# Substitutions in a minibinder against thiamine diphosphokinase

The starting design is a 65-residue helical minibinder that lays its third helix across helices and neighbouring loops of thiamine diphosphokinase from Planococcaceae. All structures and binding verdicts here come from computation, not experiment.

Target sequence: MIVVVIAGGPRSEMPDFSEWKEAAFIGVDAGTVVLLDQGIRPIAAVGDFDSVTEEEMQRIETLFPALDRAAAEKDETDTELALVKAMEFSPRQVIVTGVTGGRLDHYMSSLHAVYRMQQEFPDTEFMLVNRQNRIRFLSPGSHRVQADKKYRYISFYPFAEAVEGFSLTHFKYEVADETLPFGSTRFISNELETEGIVAFSKGSCAMIESSDRADELEQRNK

Starting design: QTTVRMLEELLERAQEAGNEENIAKARELIEETKAAPGDKKDERKLLMEALRLKQKIRREREERQ

Co-folded model of the target and the binder:
């Protein structure tokens, strides 16, 4: 099962939802309205809905009359609460979108929440996704990575701590047994044709798959 | 209440597997959850621990099959 969490960030930053036709959806604040406008019934909604109109709230209550609503405490975000809610459905994969393109503190909070959830639930894959990017957090070990045509570039960053024993095999730029101090940007904008292996013995690594703007990649023009 | 129901199912699965560590953890979490901590932050923490236990038990069952 795949669960997609839709937050209230700019719609222009969200990917095409057609990729997730069989997913279950959780709405966060105005992200709930985005789902309803696309004819998608969420399995849950999170937030206080301060930014939705009275008419929009009426639609939500009509279509989802037993709305499972929760609001985060002051030291949590509604996106964090939505990620926890997603786990109640025992998903194999949780995708977060609608968290970029606005305030960077909301983006950072969402990024930290995805990291923490991945640490807490190693058997579930958590991803933060927007129109041009997909972010995952890797734990120590060996990871087989498949190339995805949507993303020309793949980059690796230490997160929270240094990464030790870092190796890339079958990437355009290979490396063996390196230490990546926290803050390192040495291994950005790599490329992968088919499949590669990322391995490290210690730390946590953010892996970001990315593309240039759609008008440069022809994938959006086709 | 939803958390307690989940934990009671997990306790049953842990007992079926004979996993003493999981049995002890499920019982501890049931007791703490029923004690009604009264703080939403504490309730959230207990829910997270229950969800982690659920994933652990599921993984261990899959490894035996």
């Amino acid at each position: 099962m795949i669960v997609v969490v839709i937050a209230g960030g700019p719609r222009s930053e969200m990917p095409d939802f057609s990729e997730w036709k069989e997913a279950a959806f959780i709405g966060v604040d105005a992200g709930t309205v985005v789902l309803l406008d696309q004819g998608i019934r969420p399995i849950a909604a999170v937030g206080d809905f301060d930014s939705v109109t009275e008419e929009e709230m009426q639609r939500i209550e009509t279509l989802f009359p037993a709305l499972d609503r929760a609001a985060a405490e002051k030291d949590e975000t509604d996106t964090e609460l939505a990620l926890v809610k997603a786990m109640e459905f025992s998903p194999r994969q949780v995708i977060v979108t609608g968290v970029t393109g606005g305030r960077l503190d909301h983006y950072m909070s969402s990024l930290h929440a995805v990291y923490r959830m991945q640490q807490e639930f190693p058997d579930t894959e958590f991803m933060l996704v927007n129109r041009q990017n997909r972010i995952r957090f890797l734990s120590p070990g060996s990871h087989r990575v498949q190339a995805d045509k949507k993303y020309r570039y793949i980059s690796f960053y230490p997160f929270a701590e240094a990464v030790e024993g870092f190796s890339l095999t079958h990437f355009k730029y290979e490396v063996a047994d390196e230490t990546l101090p926290f803050g390192s940007t040495r291994f950005i904008s790599n490329e992968l044709e088919t499949e590669g292996i990322v391995a490290f013995s210690k730390g946590s690594c953010a892996m970001i798959e990315s593309s240039d703007r759609a008008d440069e990649l022809e994938q959006r023009n086709k | 209440q939803t958390t307690v129901r989940m934990l009671e199912e997990l306790l049953e699965r842990a007992q079926e597997a004979g996993n003493e560590e999981n049995i002890a953890k499920a019982r501890e979490l049931i007791e703490e959850t029923k004690a009604a901590p009264g703080d939403k932050k504490d309730e959230r923490k207990l829910l997270m621990e229950a969800l982690r236990l659920k994933q652990k038990i599921r993984r261990e069952r899959e490894e035996r099959q």

At the centre, binder Leu47, Met48 and Leu51 cover a hydrophobic patch formed by target Val84, Met87, Met117 and Phe121. Around them, binder Arg44, Arg52 and Arg59 form salt bridges with target Glu76, Glu120 and Asp123, respectively. Each candidate is built on and compared with the current lead, initially the starting design.

## 1. Leu47 to Phe

What happens when binder Leu47, which rests against target Val84, becomes Phe?

Predicted binding is weaker, and Leu47 stays. The candidate has no reliably modelled placement, so contacts cannot explain the loss, though the rigid ring may be too bulky here.

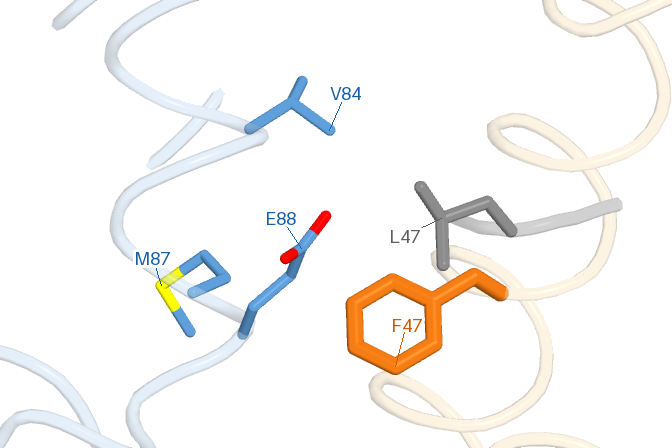
Leu47 to Phe, with the old side chain gray, the new one orange, and target Val84, Met87 and Glu88 blue. Dashes in these pictures mark polar contacts in a single prediction; the text goes by what most predictions agree on, which may be fewer bonds.

## 2. Gln55 to Lys

Binder Gln55 touches target Phe121 and Asp123 and hydrogen-bonds to Thr124. How does Lys fare in its place?

The substitution is predicted to be severely damaging and is dropped. The binding geometry becomes uncertain. An amide can both donate and accept hydrogen bonds, so Gln plausibly suits this loop better than Lys, a charged donor.

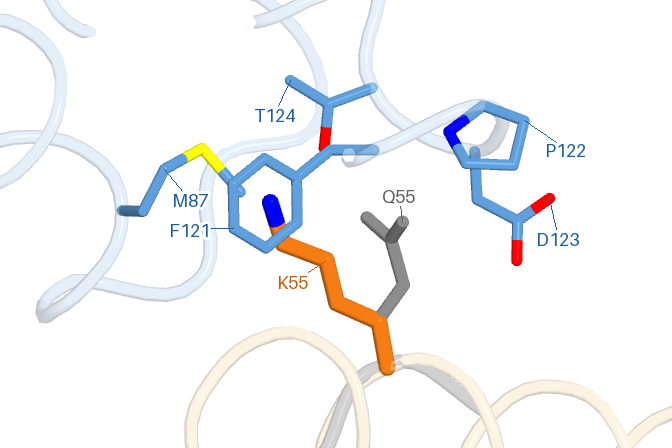
Gln55 to Lys, overlaid on the earlier design's pose, beside target Phe121, Asp123 and Thr124.

## 3. Arg59 to Asn

What follows when binder Arg59, which lies against target Asp123 and forms a salt bridge with it, becomes Asn?

Predicted binding is about the same, so Arg59 remains. Asn hydrogen-bonds to Asp123, perhaps making up for the lost charge pair. Elsewhere, binder Arg44 loses contact with target Val84, and binder Gln55 with Asp123.

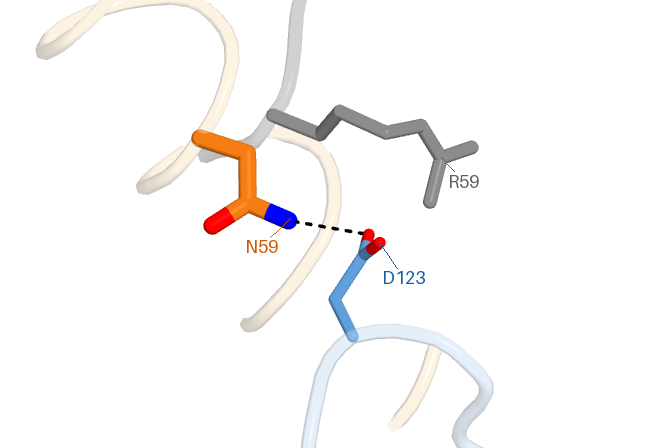
Arg59 to Asn beside target Asp123.

## 4. Arg52 to Ile

Binder Arg52 pairs with target Glu120 and leans on Phe121. What does Ile do here?

It is predicted to be tolerated, but brings no gain and is not kept. Ile touches both target residues, suggesting that packing can replace the salt bridge in this setting. Binder Arg44 and Leu47 lose contact with target Val84, while Arg44 gains a hydrogen bond to the backbone of target Ala71.

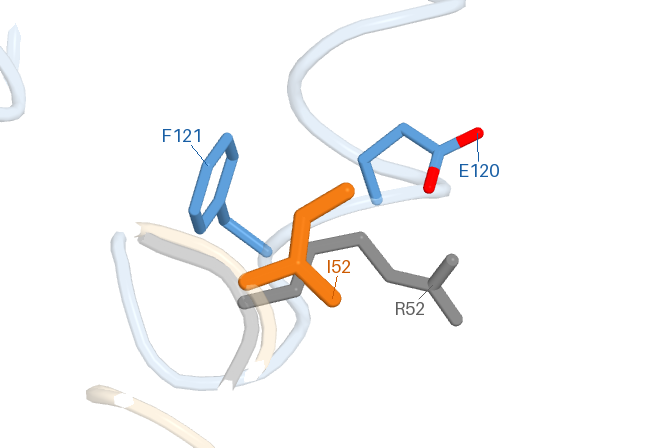
Arg52 to Ile with target Glu120 and Phe121.

## 5. Met48 to Ile

Binder Met48 reaches target Val84, Met117, Glu120 and Phe121. How does the shorter, branched Ile compare?

The two are roughly level by the score, and the current lead stands. Ile retains only Val84 and Phe121, which may be the contacts that matter most here.

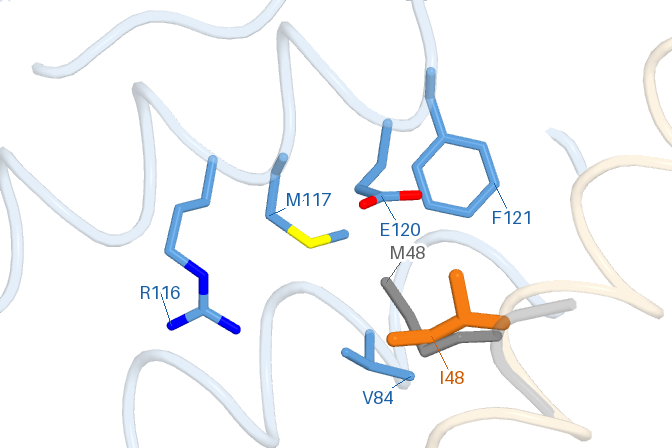
Met48 to Ile among target Val84, Met117, Glu120 and Phe121.

## 6. Met48 to Tyr

What if the same binder Met48, lying between target Val84 and Phe121, becomes Tyr?

Predicted binding is much stronger, and this candidate becomes the current lead. Tyr touches target Val84, Glu120 and Phe121, but not Met117. Binder Lys40 parts from target Glu73, and binder Arg44 and Leu47 from Val84. With no new partners to explain the gain, a reasonable inference is that a broad, rigid ring fits this patch better than Met or Ile.

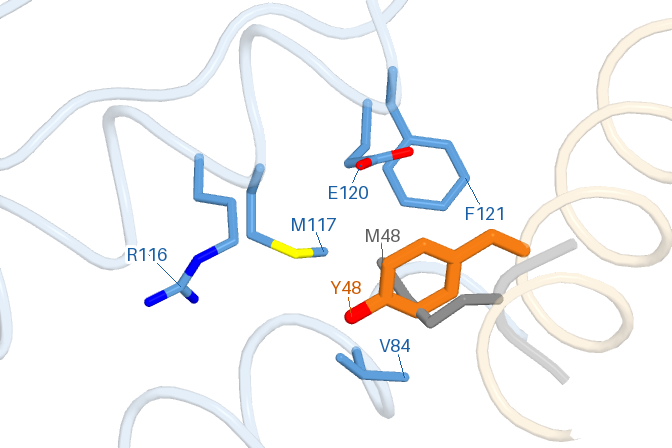
Met48 to Tyr among target Val84, Met117, Glu120 and Phe121.

## 7. Arg58 to Val

Binder Arg58 only grazes target Phe89 and Ser90. What comes of changing it to Val?

The substitution is predicted to be advantageous and joins Tyr48 in the current lead. Val settles against Ser90, and binder Arg59 gains a hydrogen bond to the backbone of target Pro91. A compact side chain may let this end of the helix sit more snugly against the loop.

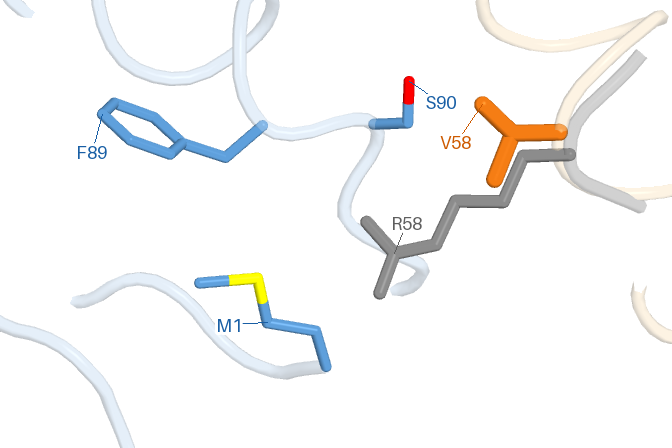
Arg58 to Val near target Met1, Phe89 and Ser90.

## 8. Tyr48 to Phe

Binder Tyr48 contacts target Val84, Glu120 and Phe121. What changes with Phe, which lacks the hydroxyl?

Predicted binding hardly moves, and the current lead keeps Tyr. Phe holds the same partners and adds target Met117. This points to the ring, rather than the hydroxyl, as the useful feature.

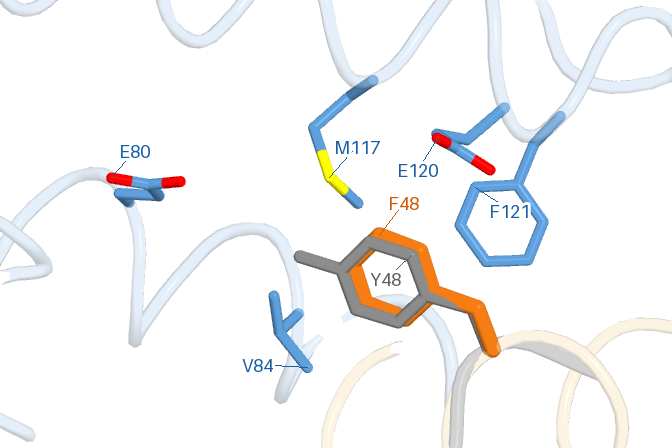
Tyr48 to Phe with target Val84, Met117, Glu120 and Phe121.

## 9. Arg52 to Met

Binder Arg52 now engages target Glu120 through both a salt bridge and a backbone hydrogen bond, while touching Phe121. How does Met fare?

This candidate is far inferior by the score and is set aside. Its position on the target is unresolved. Losing the polar links may contribute, yet Ile was tolerated here in the starting design. Arg may matter more alongside Tyr48 and Val58, or Ile may pack in a way that flexible Met cannot.

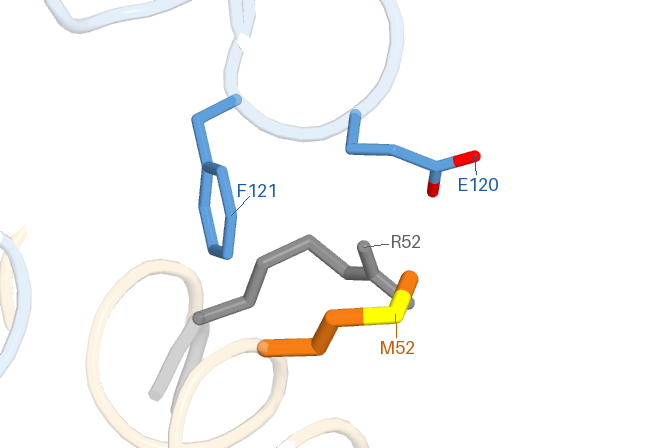
Arg52 to Met beside target Glu120 and Phe121.

## 10. Tyr48 to Leu, Arg52 to His, Val58 to Glu

Binder Tyr48 covers target Val84, Glu120 and Phe121, binder Arg52 pairs with Glu120, and binder Val58 meets target Ser90. What if they become Leu, His and Glu, respectively?

Predicted binding is much weaker, and none is kept. Leu retains Val84 and Phe121, His touches Phe121 and hydrogen-bonds to Glu120 without a salt bridge, and Glu hydrogen-bonds to Ser90. Binder Lys54 and Arg59 lose their bonds to the backbones of target Glu88 and Pro91, although Arg59 leaves the like-charged target Arg92 and pairs with Asp123, and binder Leu47 regains Val84. Loss of the ring is a plausible cause, but the effects cannot be separated.

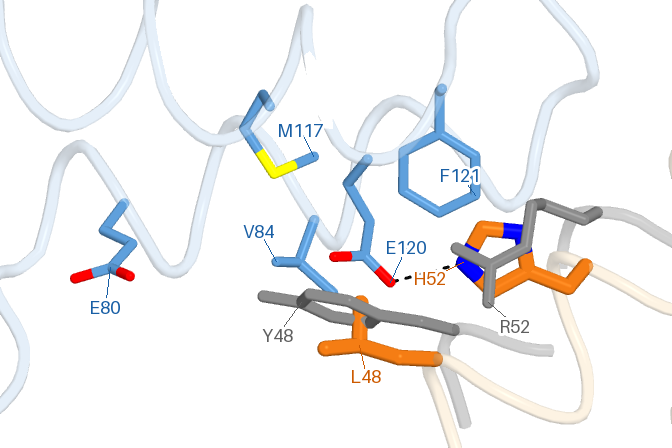
Tyr48 to Leu and Arg52 to His with target Val84, Glu120 and Phe121.

## 11. Glu12 to Ala

What happens when binder Glu12, on the first helix and without lasting target contact, becomes Ala?

The change is predicted to be tolerated, with no benefit, and is not carried forward. Ala also stays clear of the target, which probably explains the indifference.

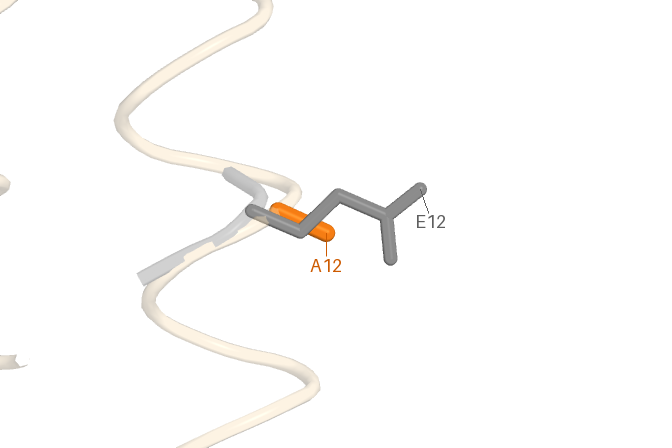
Glu12 to Ala, with no target residue near enough to draw.

## 12. Glu16 to Ala, Lys25 to Arg, Lys45 to Arg

Binder Glu16, Lys25 and Lys45 lie on the first, second and third helices, none consistently touching the target. How do Ala, Arg and Arg compare?

Predicted binding is essentially unchanged, and the current lead stays. The new residues form no persistent contacts either, and both Arg substitutions conserve charge, so the target probably encounters much the same surface.

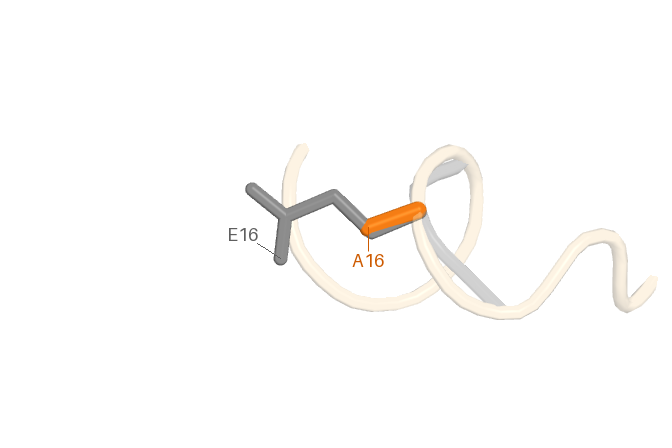
Glu16 to Ala, with no target residue within drawing range.

## 13. Arg5 to Glu, Tyr48 to Phe, Arg61 to Glu

Binder Arg5 and Arg61, on the first and third helices, sit outside the interface, while Tyr48 meets target Val84, Glu120 and Phe121. What if both arginines become Glu and Tyr48 becomes Phe?

The candidate is superior by the score, and all three substitutions enter the current lead. Phe again adds target Met117, while neither Glu finds a steady partner. Because Phe alone made little difference, the charge reversals may help, perhaps through longer-range electrostatics or helix stability. The contacts do not settle this.

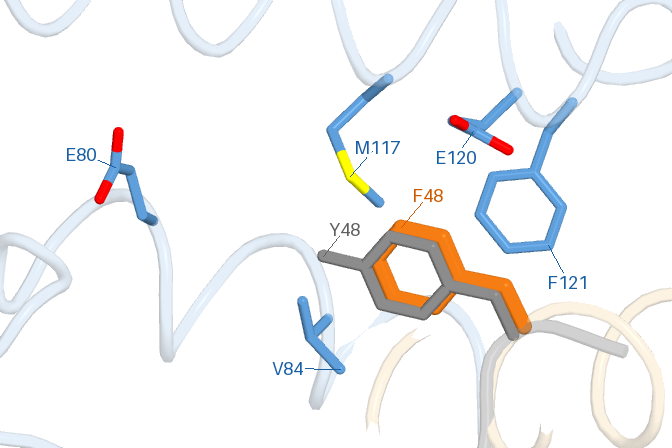
Tyr48 to Phe among target Val84, Met117, Glu120 and Phe121.

## 14. Leu51 to Ile

Binder Leu51 nestles against target Met87, Glu88 and Phe121. What does its isomer Ile do?

It is predicted to be highly damaging, so Leu51 stays. Ile keeps Met87 and Phe121 but loses Glu88, and binder Arg59 gives up its packing and backbone hydrogen bond with target Asp123. Branching closer to the backbone probably spoils a close fit, with effects further along the helix.

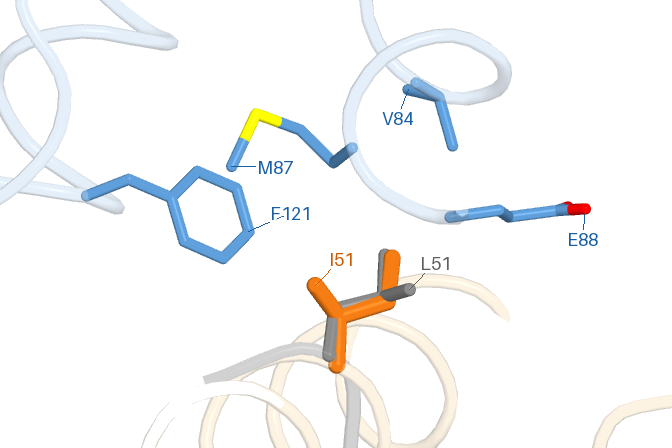
Leu51 to Ile with target Val84, Met87, Glu88 and Phe121.

## 15. Lys54 to Glu, Val58 to Thr, Arg59 to Leu

Binder Lys54 and Arg59 hydrogen-bond to the backbones of target Glu88 and Asp123, and binder Val58 rests on target Ser90. What follows with Glu54, Thr58 and Leu59?

Predicted binding is far weaker, and the current lead is retained. No dependable arrangement of the complex emerges. Glu54 might repel target Glu88, and Leu59 has no hydrogen-bonding side chain, but no single substitution can be blamed.

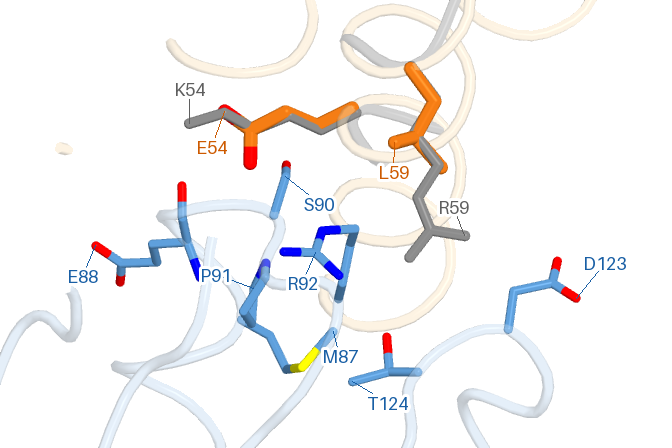
Arg59 to Leu and Lys54 to Glu, overlaid on the earlier design's pose, near target Glu88, Ser90, Arg92 and Asp123.

## The resulting design

The best design overall is candidate 13: QTTVEMLEELLERAQEAGNEENIAKARELIEETKAAPGDKKDERKLLFEALRLKQKIVREEEERQ

It differs from the start by Arg5 to Glu, Met48 to Phe, Arg58 to Val and Arg61 to Glu. Its interface is confidently modelled, and its predicted binding is much stronger than the starting design's.

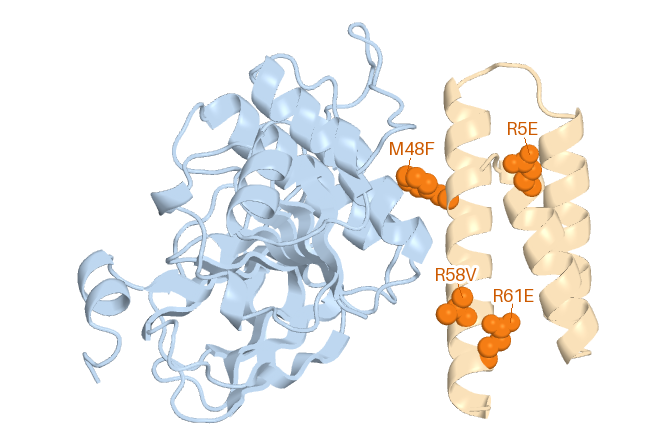
The whole final complex, with the target pale blue, the binder pale orange and side chains that differ from the start as orange spheres.

## What does this target want from a binder?

The predictions favor an interface carried by the binder's third helix. Its centre has an aromatic ring at 48, either Phe or Tyr, over target Val84 and Phe121, and Leu at 51 against target Met87, Glu88 and Phe121. Further along, they favor Gln at 55 to hydrogen-bond with target Thr124, and a compact Val at 58 against target Ser90.

At the rim, binder Arg44 and Arg52 pair with target Glu76 and Glu120, while binder Lys54 and Arg59 reach the target's backbone. Ile52 and Asn59 are each tolerated in the starting design, so not every salt bridge appears essential. Glu at binder positions 5 and 61 is supported only as a pair alongside Phe48.

The predictions argue against Phe at 47, Ile at 51, Met at 52 and Lys at 55, and against combined changes that remove the central ring or disturb the binder's polar links to the target's backbone.